# Reading the interface between a minibinder and a HicA toxin

The target is a type II toxin-antitoxin system HicA family toxin from Sphingobacterium, or possibly one domain of it: MISFTQYNLDKIESLFNDLGYKVRYEKGNFKTGACVIQNSKVIVVNRFSNLEIKILSLIQLLKDFDLEKGQLDEKQHIFFKSLIKITV

The starting design is a minibinder of 89 residues: NNSDLSPSQELQLRTFIGAQAALEAAENGDVEALKDNLRAALEYALAAVAGLPISRSTLEEKRRLVDEAGDDADEVRSILDEFRRELSQ

This is the structural model for those sequences.
């Protein structure tokens, strides 16, 4: 199980950046989601969620991704695999 | 900032957030919040209309339909679902 720390949130954010997504923390009463805005891929994170909810929401979103070969380096690929094994 | 979005992209982001907030309200059974968030999203969409795959007249019609739906949660949810599909085109 991953620790719900700022360090691990930063690693997950870096993972999304390497997948081509901008990560935005925004106010509102909404669930974290992904959208495409004029060719910019954006992950929108609810800023009001606590650290645990932020991390679990992002992991759930990652489970819906189909990764192509070579999008992630070896270390990040291992990290990605460890995240999607977590029950949300 | 990881990356800056243009003013048009910022309005589109607000549209997306409003639509997502409306969906959350619908799932919670909160008709007033559903309508409030959907109206806000439609106003952001009207401000960003040139960058969206939705015509101004369609957005104006949806705004009117939300008002005409009153407290009919199923009707407002149907308008939301159609709006979300249109945003994805």
């Amino acid at each position: 199980m991953i620790s719900f720390t700022q360090y691990n949130l930063d690693k997950i954010e870096s993972l999304f950046n390497d997948l081509g997504y901008k990560v935005r923390y925004e106010k509102g009463n909404f669930k974290t989601g992904a959208c495409v805005i004029q060719n910019s891929k954006v992950i929108v994170v609810n800023r009001f969620s606590n650290l645990e909810i932020k991390i679990l929401s992002l992991i759930q979103l990652l489970k819906d991704f189909d990764l192509e070969k070579g999008q992630l380096d070896e270390k990040q690929h291992i990290f990605f695999k460890s995240l999607i094994k977590i029950t949300v | 900032n990881n990356s800056d979005l243009s003013p048009s992209q910022e309005l589109q982001l607000r549209t997306f957030i409003g639509a997502q907030a409306a969906l959350e309200a619908a799932e919670n059974g909160d008709v007033e919040a559903l309508k409030d968030n959907l109206r806000a999203a439609l106003e952001y969409a009207l401000a960003a209309v040139a960058g969206l795959p939705i015509s101004r007249s369609t957005l104006e019609e949806k705004r009117r339909l939300v008002d005409e739906a009153g407290d009919d949660a199923d009707e407002v949810r149907s308008i939301l679902d159609e709006f979300r599909r249109e945003l994805s085109q």

The binder lays its first helix across the target's strands and loops. In the middle, binder L13, F16 and I17 cover a largely nonpolar patch that includes target F30, C35, I37 and V44. On one flank, binder E10 and R14 form salt bridges with target R24 and E26, respectively. Farther along, binder E24 and E27 both pair with target K31.

All structures and outcomes here come from a structure prediction model, so real binding may differ. Each trial adds substitutions to the baseline, the best design so far.

## The first helix and its charged flanks

Problem: What follows from R14F+A21I+G51S, spread over the first two helices?

Solution: The combination is expected to reduce affinity. Binder I21 rests against target G28 and F30, and S51 gains a hydrogen bond to target Q38. However, F14 cannot keep the arginine's salt bridge to target E26, and binder F16 loses touch with target A34. These losses may outweigh the gains.

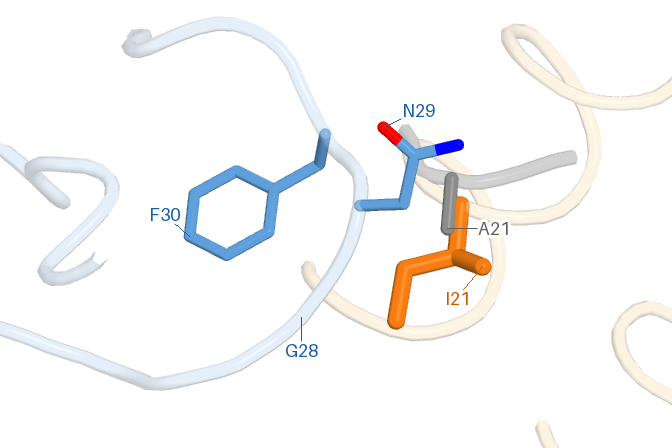
A21I is shown with the old side chain in gray, the new one in orange, and target G28, N29 and F30 in blue. Only one of the repeated predictions is pictured each time, with dashes for its possible hydrogen bonds; a bond that most other predictions lack is treated as absent in the text.

Problem: How does the starting design respond to L5F+R14D+A19R?

Solution: It becomes far inferior by the score, and no reliable complex emerges. Aspartate at binder position 14 would face target E26, plausibly turning attraction into repulsion. The trial also alters L5, which lies against target K22, and A19, which has no steady partner, so the cause is uncertain.

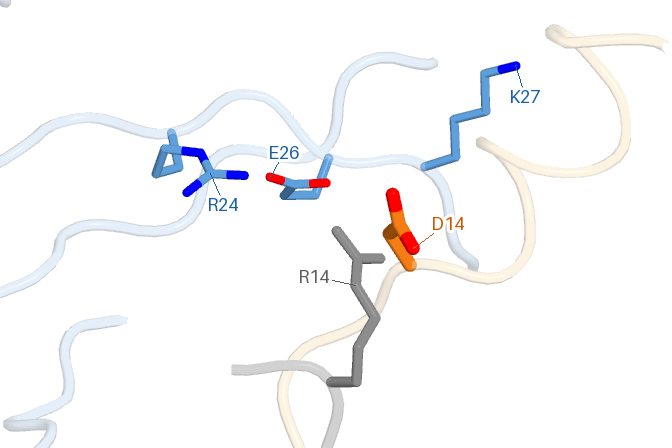
R14D is overlaid on the baseline pose near target R24, E26 and K27.

Problem: What do two aspartates, L5D+E10D, do near the binder's N terminus?

Solution: They are predicted to be strongly deleterious, leaving the binder's placement uncertain. D5 puts a charge where leucine touched target K22. D10 keeps glutamate's charge but is one methylene shorter, and may reach target R24 less easily.

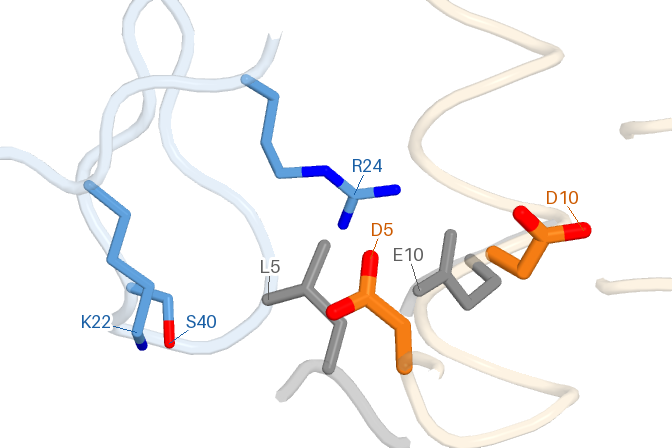
L5D+E10D is superimposed on the baseline pose beside target K22, R24 and S40.

Problem: What if three consecutive helix residues change, as in Q12P+L13I+R14T?

Solution: This is expected to reduce affinity greatly, and the model settles on no dependable arrangement. The original residues together contact target R24, E26, I37, Q38 and V44. Proline lacks the amide hydrogen for a helical hydrogen bond, and isoleucine and threonine branch close to the backbone, so the helix itself may suffer.

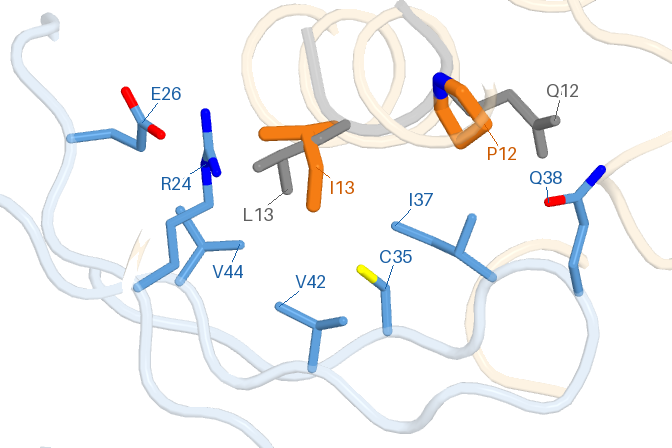
Q12P+L13I appears with target residues including R24, I37, Q38 and V44.

Problem: Where does Q9N+E10R+E24D, two shortenings and a charge reversal, leave the design?

Solution: It is inferior by the score. Binder N9 lacks glutamine's hydrogen bonds to target S40 and the I37 backbone. R10 pairs with target E26 but sits near the positive target R24, while D24 touches target K31 without the former salt bridge. Any of these could contribute.

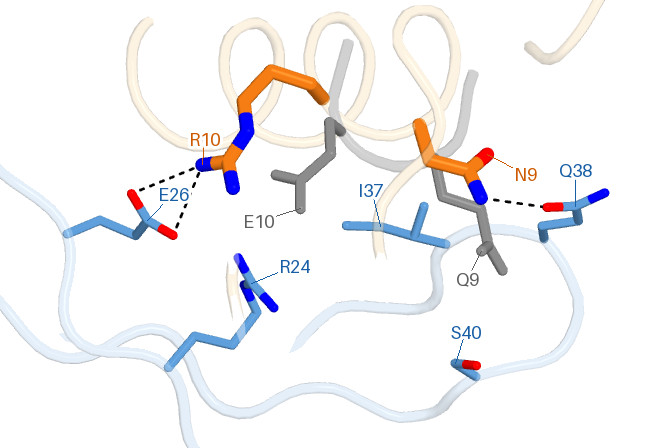
Q9N+E10R is drawn among target R24, E26, I37, Q38 and S40.

Problem: How does Q9M+E24K, at two of the same positions, compare?

Solution: It is expected to enhance affinity and becomes the baseline. Binder M9 gives up glutamine's hydrogen bonds but still lies against target I37 and Q38, a reasonable setting for a flexible nonpolar chain. K24 trades the salt bridge with target K31 for a hydrogen bond to target N29 and contact along N29, F30 and K31. Lysine's long stem and polar tip may suit that loop, though neither substitution is tested alone.

Elsewhere, binder Q20 gains a hydrogen bond between its backbone and that of target K31. Binder D4 replaces E10 as the salt bridge partner of target R24, and binder L5 shifts from target K22 to R24.

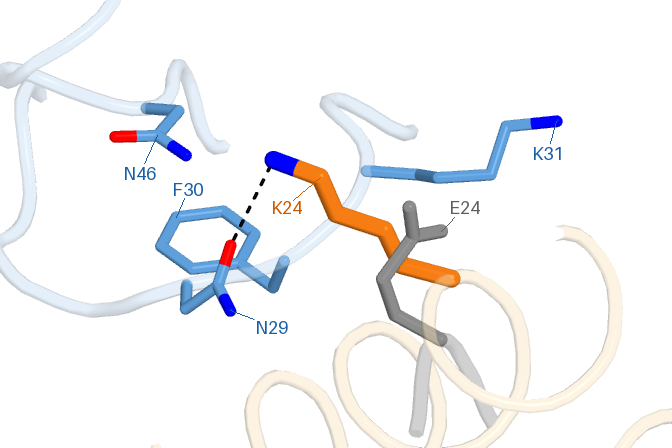
E24K is seen beside target N29, F30, K31 and N46.

## The N-terminal loop and the nonpolar face

Problem: With M9 and K24 carried forward, what does N2F+L5I do in the opening loop?

Solution: The pair is predicted to be strongly deleterious, with no trustworthy placement. In the baseline, binder N2 grazes target R24 and L5 leans on it. Phenylalanine might remain exposed and isoleucine might fit differently, but both ideas are conjecture.

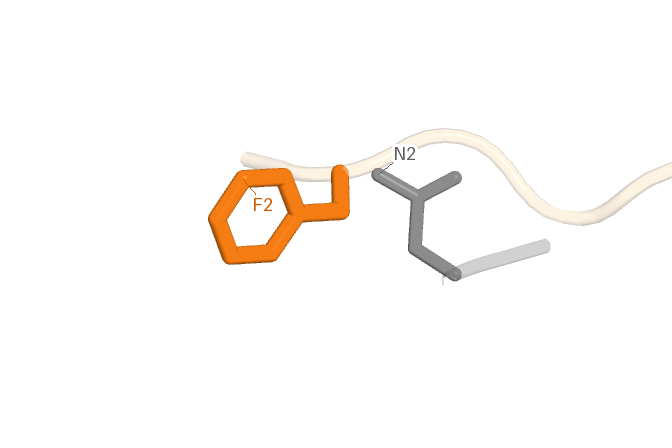
N2F is overlaid on the baseline pose, with no target residue close enough to draw.

Problem: What comes of L5F+F16Y+Q20M, spanning loop and helix?

Solution: The variant is far inferior by the score, and its contacts cannot be read reliably. Tyrosine adds a hydroxyl where binder F16 meets target G33, A34, C35 and V44, possibly burying a polar group without a partner. M20 replaces a glutamine that touches target F30 and hydrogen bonds to the K31 backbone. The share due to binder F5 is unknown.

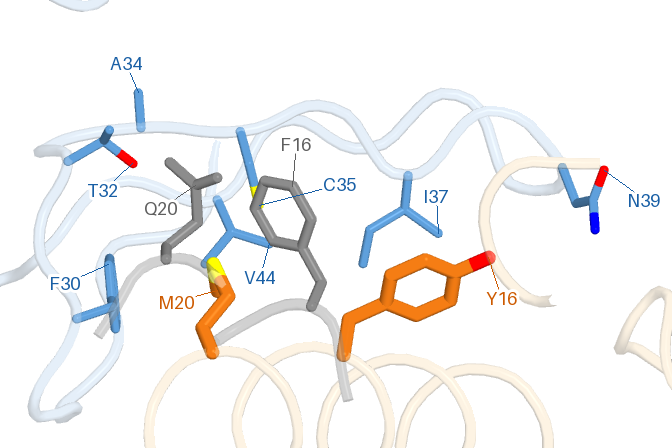
F16Y+Q20M is shown with target residues including F30, A34, C35 and V44.

Problem: How does the first helix take F16V+K24D?

Solution: These substitutions are expected to reduce affinity sharply. Of the patch that phenylalanine covered, the small V16 reaches only target C35. Binder D24 hydrogen bonds to the target K31 backbone but leaves N29 and F30, and binder Q20 loses its bonds to that backbone. Binder E10 regains target R24 while nearing the like-charged target E26. Reduced surface coverage is a likely cost.

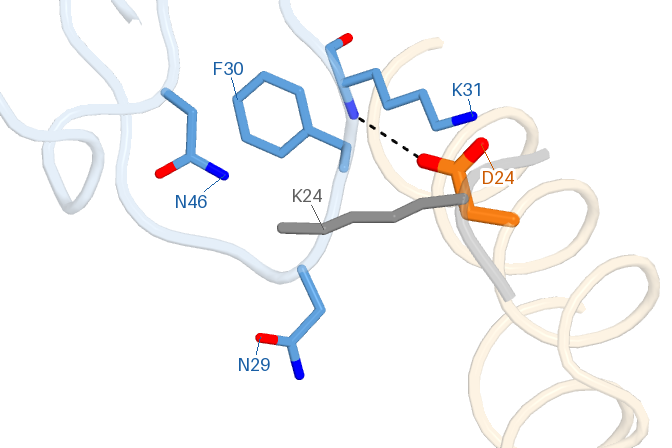
K24D appears next to target N29, F30, K31 and N46.

Problem: What is the effect of L5F+L23N, which replaces two leucines?

Solution: It is predicted to be highly deleterious, and the binder finds no convincing position. Binder L5 rests on target R24, and L23 on target K31. Asparagine offers less nonpolar surface and favors helices less than leucine, which could matter, but this trial cannot separate the two substitutions.

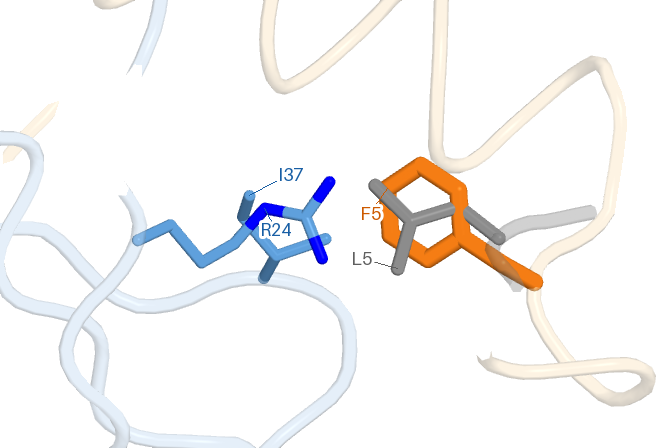
L5F is placed on the baseline pose near target R24 and I37.

Problem: How does D4Q+A21V fare?

Solution: It is much inferior by the score, with the complex unresolved. Neutral glutamine cannot reproduce the salt bridge from binder D4 to target R24. Valine adds branching where binder A21 already meets target F30, and may crowd it.

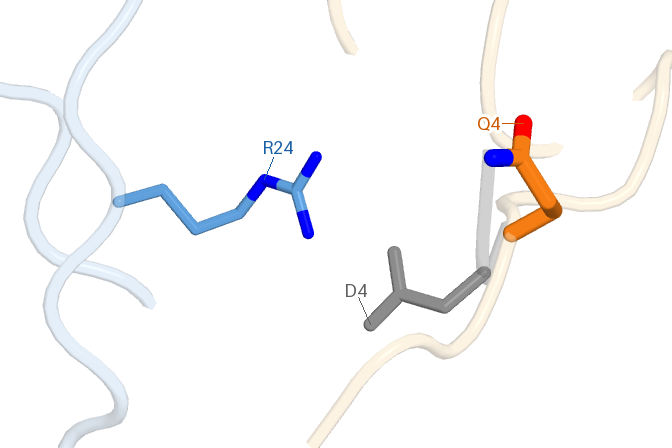
D4Q is superimposed on the baseline pose beside target R24.

Problem: What happens with two larger helix side chains, L13R+L23W?

Solution: They are expected to reduce affinity substantially, and no credible binding mode appears. Binder L13 nestles against target E26, I37 and V44, so arginine would bring a charge into partly nonpolar surroundings. Tryptophan may also be awkward where binder L23 meets target K31.

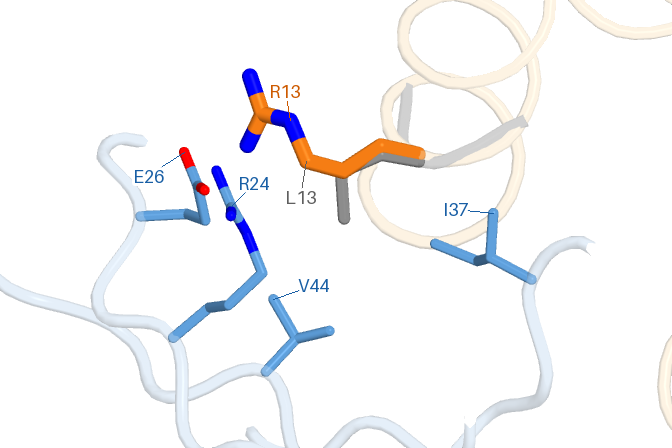
L13R is overlaid on the baseline pose among target R24, E26, I37 and V44.

Problem: And what of L13M+R14Q+E27Q, which removes two opposite charges?

Solution: This set is predicted to be strongly deleterious, leaving the geometry in doubt. Binder Q27 cannot form glutamate's salt bridge to target K31, and methionine may fill the L13 site less snugly. Binder R14 only brushes target E26 and K27 in this baseline, so its role is less clear.

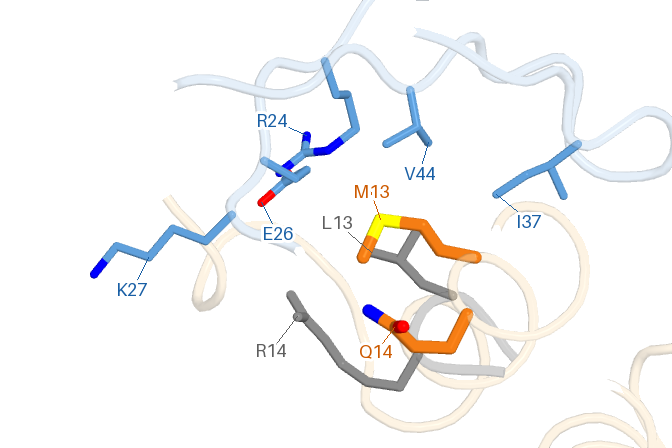
L13M+R14Q is drawn with target R24, E26, K27, I37 and V44.

Problem: What results from M9N+F16M, two helical turns apart?

Solution: The design is far inferior by the score and cannot be placed with confidence. Asparagine offers target I37 less nonpolar surface than binder M9 does. M16 stays hydrophobic but lacks the flat ring that seems to suit target G33, A34 and C35.

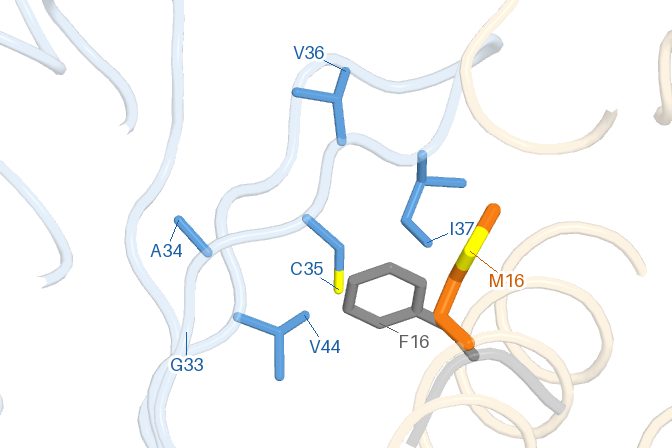
F16M is seen against target G33, A34, C35, V36, I37 and V44.

## The rim and the strand surface

Problem: What does replacing two helical glycines, G18Y+G51Q, do?

Solution: It is predicted to be beneficial, and both substitutions join the baseline. Binder Y18, like both glycines, has no steady target contact, and Q51 only grazes target Q38. Binder E10 regains its salt bridge to target R24, while target K31 loses its contact with binder L23 and its bond to the binder Q20 backbone. These contacts do not readily explain the gain, though replacing flexible glycines may steady the helices.

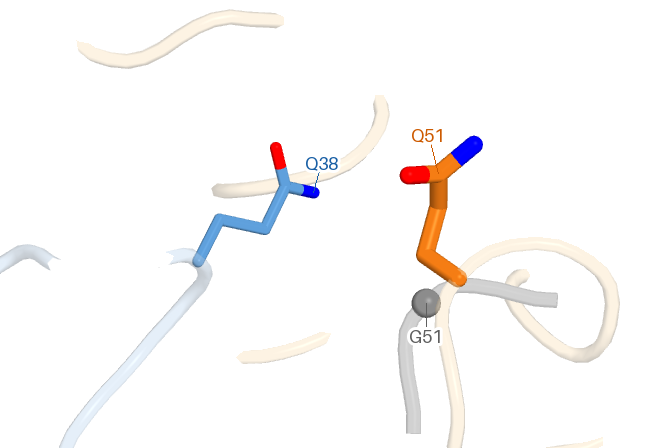
G51Q is shown beside target Q38.

Problem: How does this baseline respond to L5D+L13F?

Solution: The pair is expected to reduce affinity greatly. Binder D5 forms a salt bridge with target R24 in place of leucine's packing. F13 keeps target I37 and V44, leaves E26 and reaches R24 and V42, while binder L23 returns to target K31. The contacts look reasonable and do not account for the loss; perhaps the ring fits poorly.

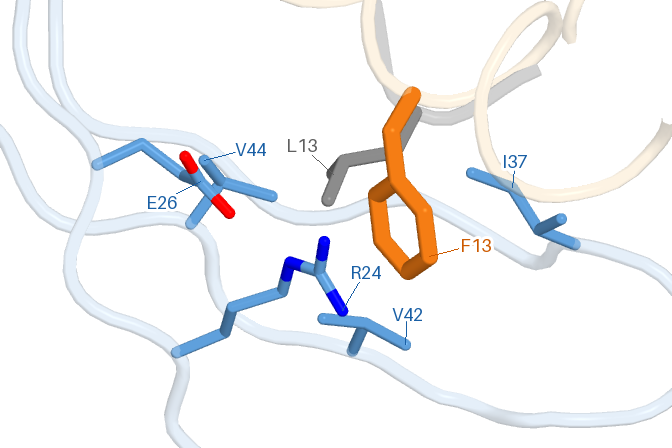
L13F appears among target R24, E26, I37, V42 and V44.

Problem: What if that phenylalanine has another companion, in E10K+L13F?

Solution: The result is far inferior by the score, this time without a dependable pose. Lysine puts a positive charge where binder E10 paired with target R24. L13F is common to this trial and the previous one, which casts suspicion on it without isolating it.

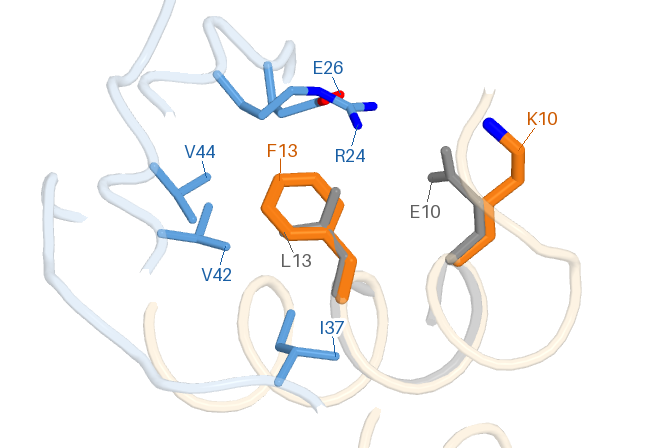
E10K+L13F is laid over the baseline pose near target R24, E26, I37, V42 and V44.

Problem: What follows from E10I+I17F on the first helix?

Solution: It is predicted to be severely deleterious, and the binder's position is unclear. I10 cannot form a salt bridge with target R24. F17 may be too bulky for the space that isoleucine occupies between target E26, F30 and V44.

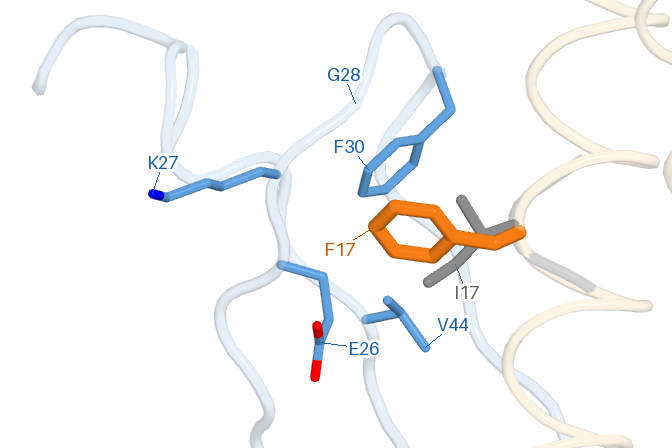
I17F is overlaid on the baseline pose beside target E26, K27, G28, F30 and V44.

Problem: How does L5F+L34M+S78R, in the opening loop and the second and fourth helices, compare?

Solution: It is expected to enhance affinity and is carried forward. Binder F5 keeps leucine's contact with target R24 and extends to the nonpolar target V42. Binder positions 34 and 78 have no steady target contact before or after. The ring is thus a plausible contributor, although indirect effects remain possible. The earlier losses involving L5F may reflect its companions or the different baselines.

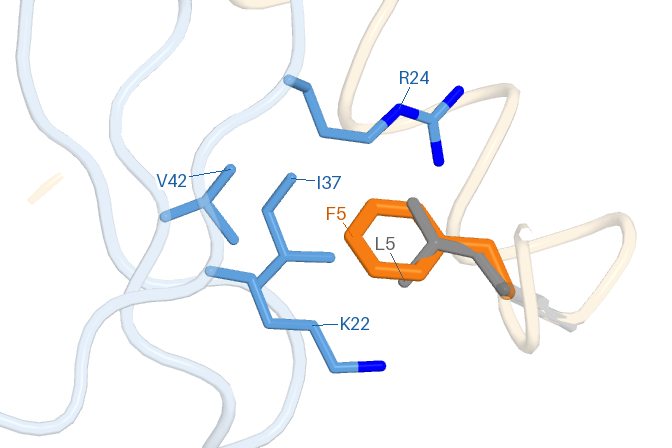
L5F is drawn with target K22, R24, I37 and V42.

## The interface as a whole

The best design carries L5F+Q9M+G18Y+E24K+L34M+G51Q+S78R. It is far superior to the start by the score, and its interface is predicted with confidence.

Its sequence is: NNSDFSPSMELQLRTFIYAQAALKAAENGDVEAMKDNLRAALEYALAAVAQLPISRSTLEEKRRLVDEAGDDADEVRRILDEFRRELSQ

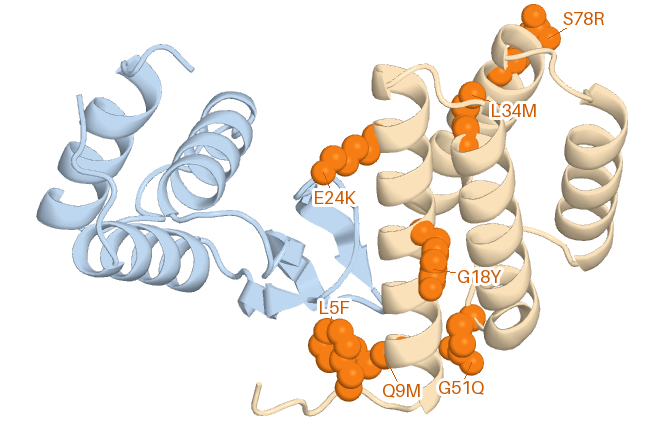
The final complex shows the target in pale blue and the binder in pale orange, with side chains that differ from the start as orange spheres.

What does this target want from a binder? The predictions favor a helix presenting L13, F16 and I17 to the nonpolar patch around target V44. Every trial altering one of them loses heavily, though always alongside other substitutions. Binder F5 and M9 extend the nonpolar contact toward target V42 and I37.

Around that center, the predictions favor complementary charges: binder D4, E10 and E27 facing target K22, R24 and K31, respectively, and binder R14 facing target E26. Along the target's N29 to K31 loop, they favor a hydrogen-bonding Q20, a small A21 and a long K24 on the binder. Binder S8, Q12 and Q51 provide polar neighbors for target Q38.

The predictions argue against proline in the contact helix, shortening or reversing the acid at binder position 10, aspartate at position 24, and reshaping the central side chains, even with other hydrophobic residues.